The target was a Bacteroidota adhesin, or possibly one domain of it: MNSPTIIPITITEIAQQEILKALTIKGIPEDYYLRVGLRGSACSASYLIGFDKKEDHDELYEIDGIQLIINKHHLMYLIGVELDFEEDGNGFTFNK

The starting design was an 85-residue minibinder: QFFLAASAPGIELLFFYPYDDGGYLRFILSKIKKKNGKITAKITYYYVSENGEEDEEEEEKIVENKTEEEVEKIMEELAEKYKKR

Predicted starting complex, target first:
Amino acid sequence: MNSPTIIPITITEIAQQEILKALTIKGIPEDYYLRVGLRGSACSASYLIGFDKKEDHDELYEIDGIQLIINKHHLMYLIGVELDFEEDGNGFTFNK
Amino acid sequence: QFFLAASAPGIELLFFYPYDDGGYLRFILSKIKKKNGKITAKITYYYVSENGEEDEEEEEKIVENKTEEEVEKIMEELAEKYKKR
Repeated sequence: MNSPTIIPITITEIAQQEILKALTIKGIPEDYYLRVGLRGSACSASYLIGFDKKEDHDELYEIDGIQLIINKHHLMYLIGVELDFEEDGNGFTFNK
Repeated sequence: QFFLAASAPGIELLFFYPYDDGGYLRFILSKIKKKNGKITAKITYYYVSENGEEDEEEEEKIVENKTEEEVEKIMEELAEKYKKR
């Protein structure tokens, strides 16, 4: 199956800025991408965010200039989610 | 690391420590609680090979009431000890 052209998540401007800072200032290697995913059981999964290598079960997306990897098995649960960032100490948040 | 400021419920953070062999140590911070600027969390970590093969054994460590910088240092120390195994 070819990669879909849909945009699975939205990323707020402030979250984009924080991601770009991490990529630039911390010197993330070229073969690492921002992973957005799920972890845990089907009924109590947590959102997962951070940098990781792309694996065979991942799809690569470019959203607002940011390259993300998403496990294909998580994709349907992430569609429509908003990735935001709260400077007051909450950091990244996921909103529907 | 900027991502350690994230403390919202239900969010887990992913970090890595690359090794010279092309593999890396993956860290997953879960059960994150932030109180008075300090972090309490469970760190789960395991090796991932250059080809993406994950070690079957996961290691765990609990950190309590640590600053972001202290948690980053703890992860670095864990990675250094893990490599020597």

The site centred on target strand S46 to K53, which paired with the binder's first strand. Target R39, D52 and E55 offered charged partners, while A22, F92 and F94 met the binder's N-terminal loop. All structures and binding effects were computed, and none was measured. Each mutant was built on the best design so far, called the working design.

A5L enlarged a binder loop residue that only grazed target N90 and G91. Its predicted effect on binding, judged against the working design, was a reduction. The leucine reached target F92, but binder R26 lost its salt bridge to target E55, which may have offset that gain.

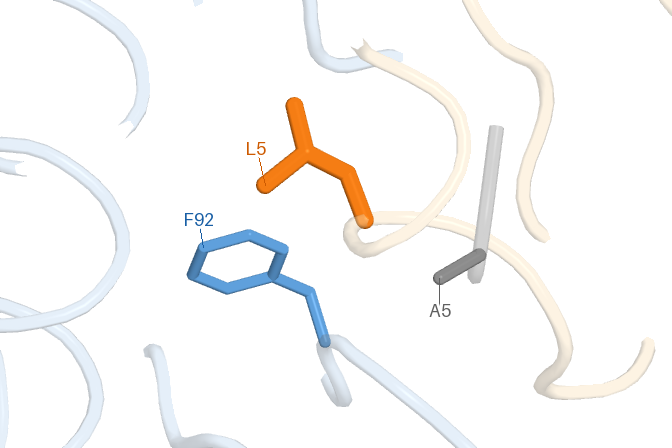
A5L beside target F92, with the old binder superposed on the new pose, the old side chain gray, the new orange and the target blue. Throughout, dashed lines are the polar contacts of just the one model drawn; only those that persist from model to model count as bonds in the text.

F2V+A5Q+G10L altered the same loop, where F2 rested on target A22 and K26, A5 made little contact and G10 formed a backbone hydrogen bond with target Y47. Predicted recognition was poorer than in the working design. L10 kept the bond, but V2 and Q5 found no lasting partner, so the lost aromatic packing was a plausible cause.

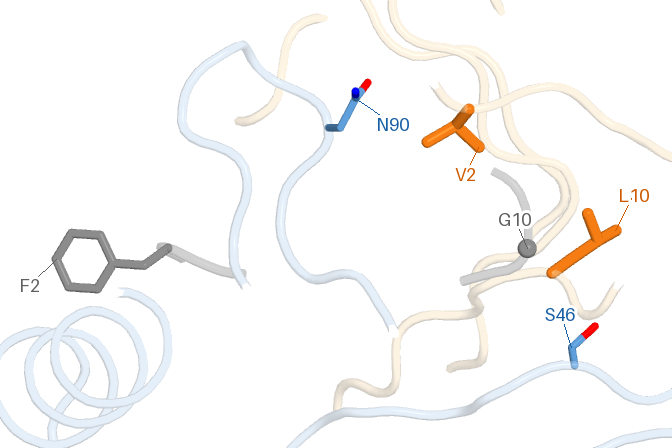
F2V and G10L near target S46 and N90, with the binders superposed.

F16P replaced a first-strand residue lying against target I28, P29, Y32 and F51. It was predicted to benefit binding and entered the working design. Proline retained only target Y32 and F51, but binder L14 gained packing and a backbone hydrogen bond with F51, and binder P18 reached Y32. Proline's constrained backbone probably helped extend the strand pairing.

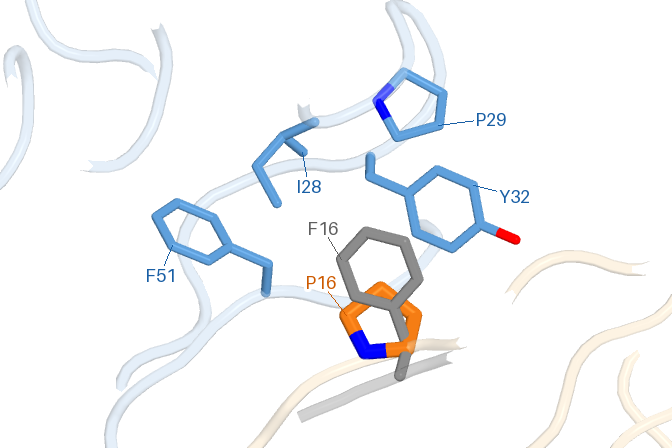
F16P with target I28, P29, Y32 and F51.

In A6L+E12D+P16R, the old A6 had skimmed target N90 to F92, E12 had formed a salt bridge from the first strand to target R39, and P16 had touched target Y32 and F51. The computed effect was a large reduction in binding. L6 met target F92 and R16 paired with target D52 and E55, yet the shorter D12 lost its bridge and L14 its bond to target F51. The new charge pairs apparently could not compensate.

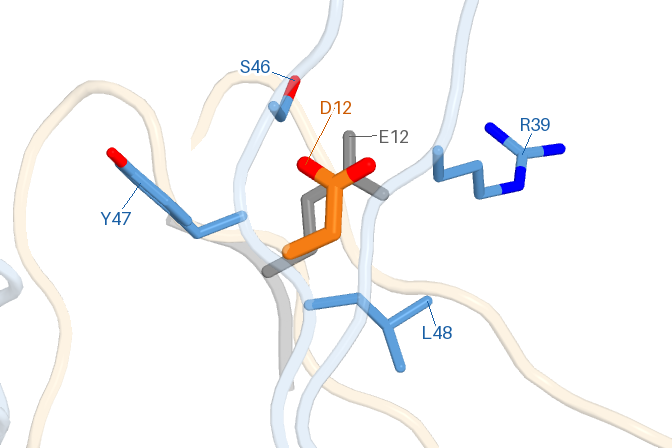
E12D with target R39, S46, Y47 and L48.

L13N changed a first-strand residue in marginal contact with target I49. Modelled recognition was about equal to that of the working design, which was retained. Asparagine made equally little contact, suggesting that this side chain contributed little.

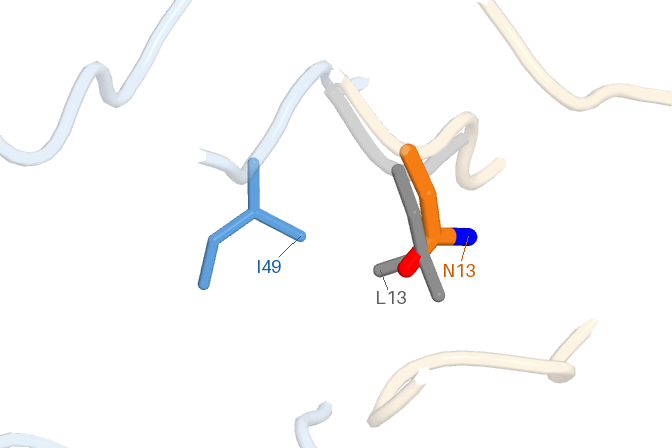
L13N beside target I49.

A6E put a charge where alanine had skimmed target N90, G91 and F92. It was predicted to be roughly neutral for binding and was not kept. The glutamate had no persistent partner and presumably faced solvent.

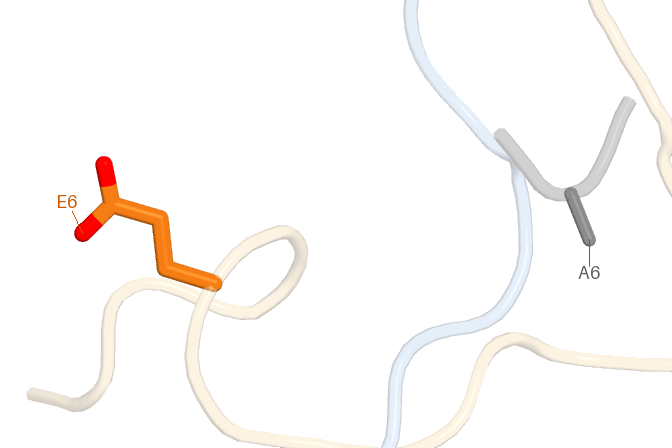
A6E in superposed binders, with no target residue near enough to draw.

F3Y added a hydroxyl to a loop residue that had no stable target contact in the working design. The expected effect on binding was about neutral, and F3 stayed. Tyrosine merely brushed target F92, probably too lightly to matter.

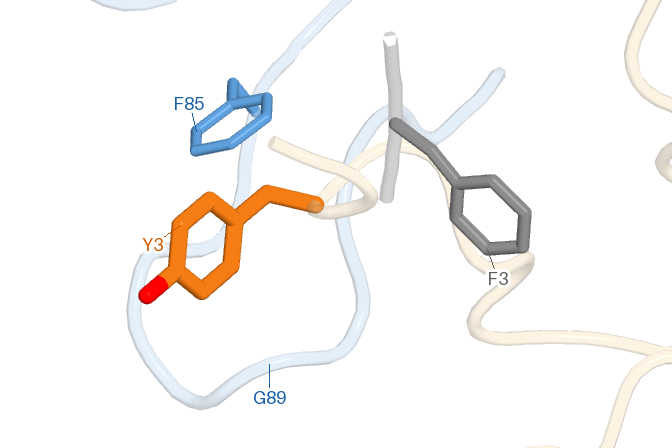
F3Y near target F85 and G89, with the binders superposed.

L14P+P16D+E58L replaced L14, which lay on target R35, L48 and G50 to D52 and paired with the backbone of I49 and F51. Binder P16 had touched target Y32 and F51, and loop residue E58 had grazed target R39. Predicted recognition was far poorer than in the working design. No reliable pose emerged, but proline lacks an amide hydrogen and at position 14 may have broken the strand pairing.

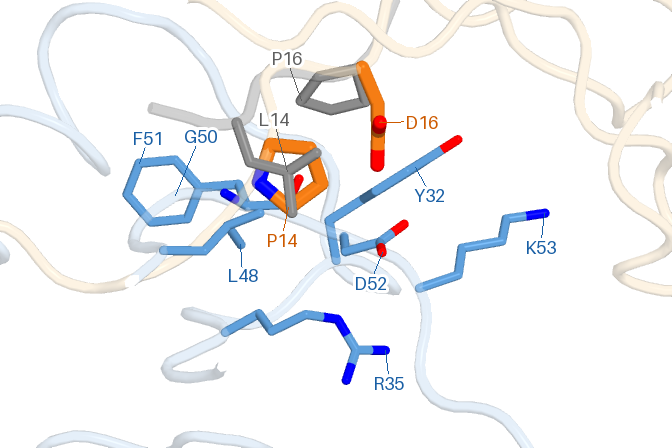
L14P and P16D laid onto the earlier pose, with target Y32, R35, L48, G50, F51, D52 and K53.

A6S added a hydroxyl to the alanine bordering target N90, G91 and F92. It was predicted to leave binding essentially unchanged and was set aside. Serine made the same faint contacts, as its similar size would suggest.

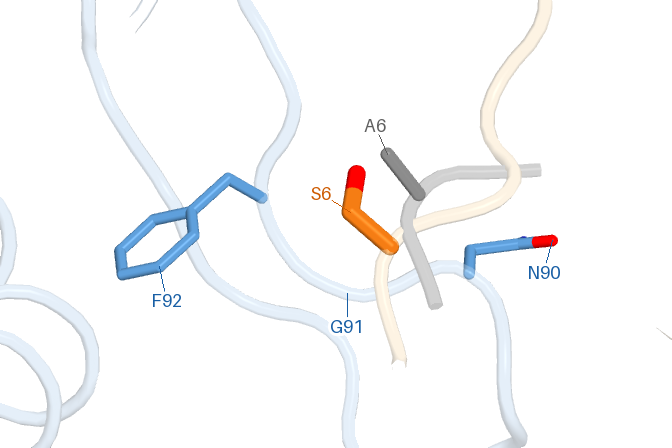
A6S with target N90, G91 and F92.

I11V shortened a loop residue resting on target T93 and F94. The computed effect on binding was about neutral, so I11 remained. Valine kept only F94, while binder F3 settled against target A22, F51 and F92, perhaps balancing the loss.

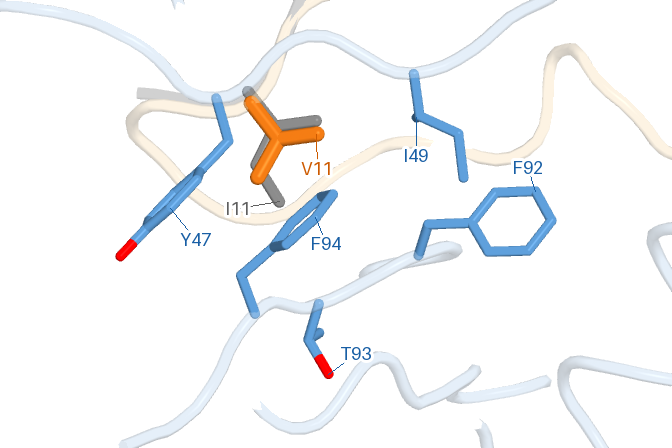
I11V with target Y47, I49, F92, T93 and F94.

P16I exchanged the proline against target Y32 and F51 for a branched residue. Modelled recognition was far poorer than in the working design. Isoleucine held only Y32, and the contacts that binder L14 and P18 had gained with proline disappeared. This supported the inference that backbone shape mattered more here than hydrophobic bulk.

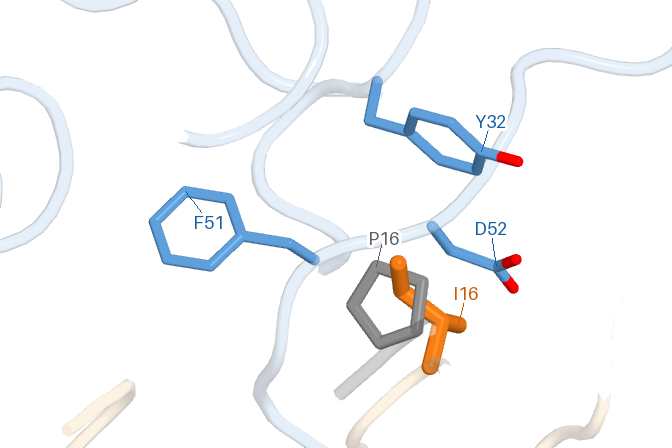
P16I with target Y32, F51 and D52.

F3W+A6N+S7V changed the loop, where F3 lacked a steady partner, A6 skimmed target N90 to F92 and S7 bonded to the backbone of target N90. The set was predicted to benefit binding and was carried forward. W3 nestled among target A22, L34, I49, G50, F51 and F92. Binder N6 hydrogen-bonded to the target backbone at G89 and F92, while V7 packed against F92 and binder A8 bonded to its backbone. The large indole probably filled a hydrophobic pocket as the loop gained backbone pairing, although no replacement could be credited alone.

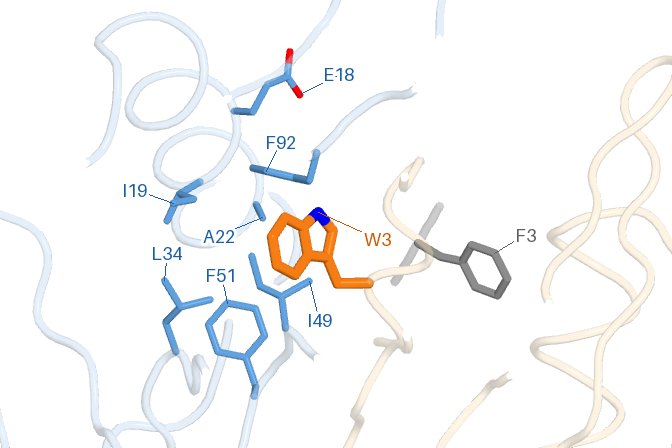
F3W among target E18, I19, A22, L34, I49, F51 and F92, with the binders superposed.

In L14Y+F15Y+Y24F, the old L14 had contacted target R35, L48 and D52, F15 had grazed target F51, and second-strand Y24 had hydrogen-bonded to target D52. The predicted effect was a reduction in binding. Y14 kept the strand pairing and reached target R39 and G50, while Y15 remained peripheral. Neither Y14 nor F24 engaged target D52, a possible source of the decline.

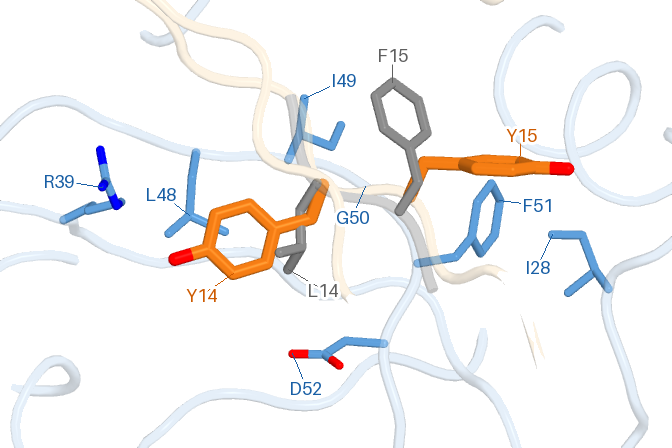
L14Y and F15Y with target I28, R39, L48, I49, G50, F51 and D52.

A5P+N6E+L14I replaced A5, now against target F92; N6, against target G89, G91 and F92; and L14, against target R35, L48 and D52. Predicted recognition improved, and this mutant became the working design. P5 kept its contact, E6 lost only the bond to G89, and I14 added target G50. Binder A8 and F15 gained packing on target T93 and F51, respectively. Proline may have stiffened the loop while β-branched isoleucine favored the strand.

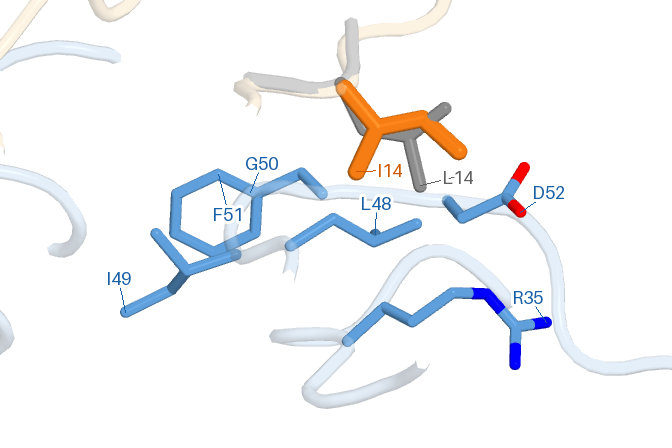
L14I with target R35, L48, I49, G50, F51 and D52.

F2M+R26L+E50K replaced F2, whose backbone bonded to target K26; second-strand R26, salt-bridged to target D52; and loop residue E50, which brushed target K53. The set was predicted to be detrimental to binding. None of the new residues made firm contact, and binder I14 lost its backbone bond to target F51. The missing polar interactions were a likely cause.

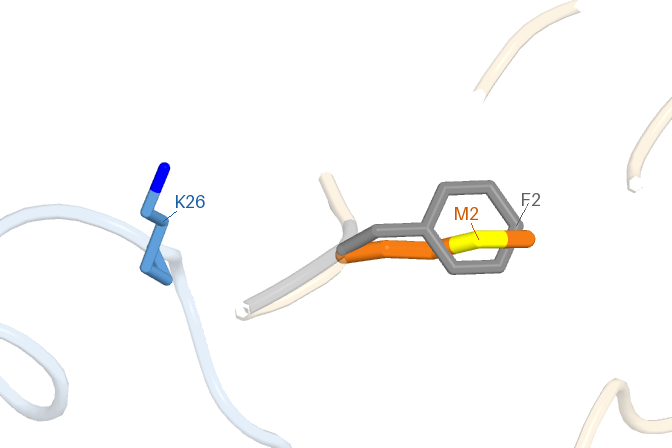
F2M beside target K26.

In E6L+L13F+I14F, the old E6 had met target G91 and F92, L13 had grazed target I49, and I14 had covered target R35, L48, G50 and D52. The modelled effect was a large reduction in binding. L6 packed against target F85 and F92 and F13 against target I49, but F14 lost R35 and D52, and binder W3, P5 and A8 each lost some packing. The added bulk may have unseated both strand and loop.

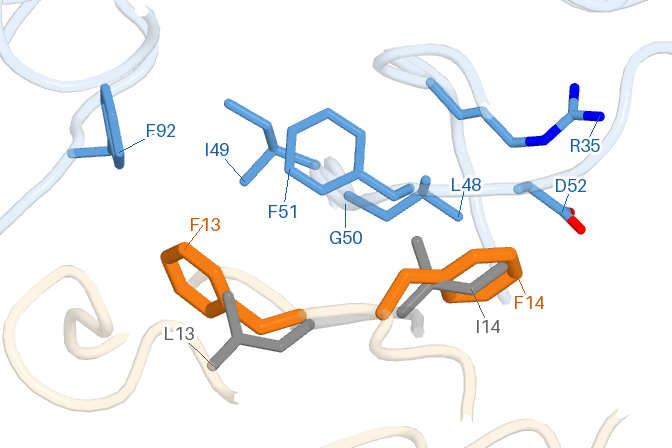
I14F and L13F with target R35, L48, I49, G50, F51, D52 and F92.

E6Y+F15M+R26F changed residues that touched target G91 and F92, F51, and D52, respectively. Computed recognition was far poorer than in the working design. Y6 kept only its backbone bond, M15 and F26 scarcely reached the target, and binder G22 and Y24 lost their hydrogen bonds to target K53 and D52. Loss of the second strand's polar attachments probably contributed.

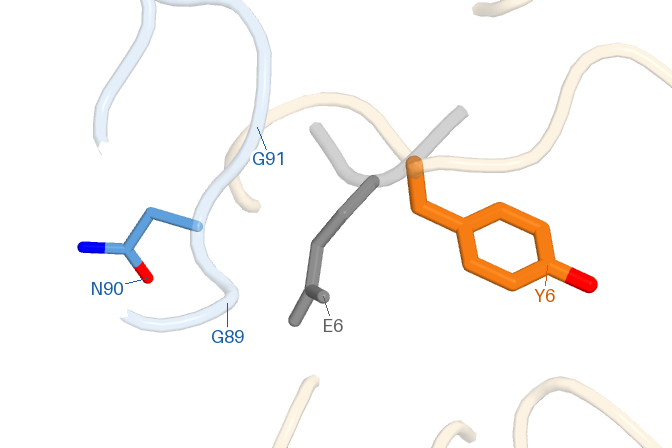
E6Y with target G89, N90 and G91.

A8V+E12K+L13V replaced A8, bonded to the backbone of target N90 and F92; E12, bridged to target R39 and paired with Y47 and I49; and L13, near target I49. It was predicted to be strongly detrimental to binding. The binder adopted a different pose, with V8 against target A22 and I25 and K12 paired with target I49 and F51. Repulsion from target R39 and crowding at binder position 8 may have shifted the strand register.

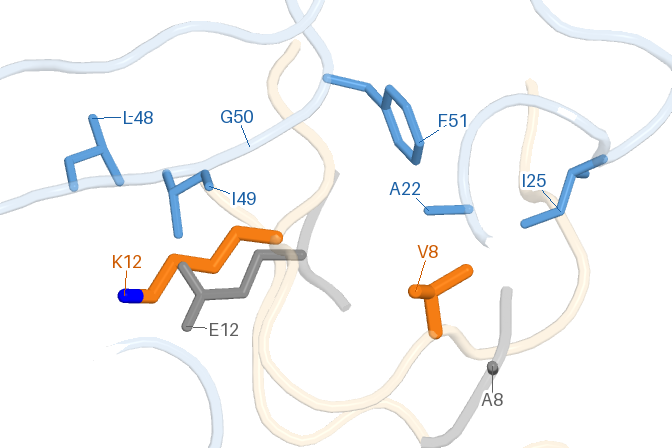
E12K and A8V with target A22, I25, L48, I49, G50 and F51, with the binders superposed.

The best design carried F3W+A5P+A6E+S7V+L14I+F16P, had a confidently modelled interface and was predicted to bind far better than the start: QFWLPEVAPGIELIFPYPYDDGGYLRFILSKIKKKNGKITAKITYYYVSENGEEDEEEEEKIVENKTEEEVEKIMEELAEKYKKR

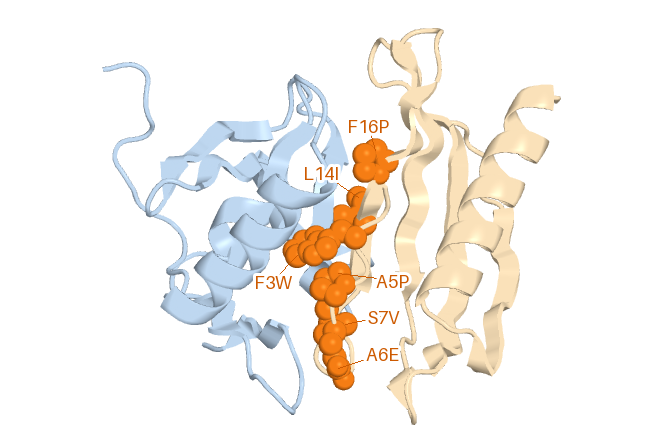
The final complex, with the target pale blue, the binder pale orange and the changed side chains as orange spheres.

The predictions favored a binder strand paired with target Y47, I49 and F51, carrying glutamate at 12 for target R39, a branched aliphatic residue at 14 and proline at 16. In the binder loop, they favored tryptophan at 3 for the pocket between target A22, F51 and F92, with P5 and V7 against F92 and positions 6 and 8 bonded to its backbone. Binder F15 covered target F51, while binder Y24 and R26 supplied polar partners for target D52. Of these preferences, only P16 was isolated by single replacements. The combined mutants argued against proline or aromatic residues at 14, a shorter or positive side chain at 12, and hydrophobic replacements that left target D52 without its partners.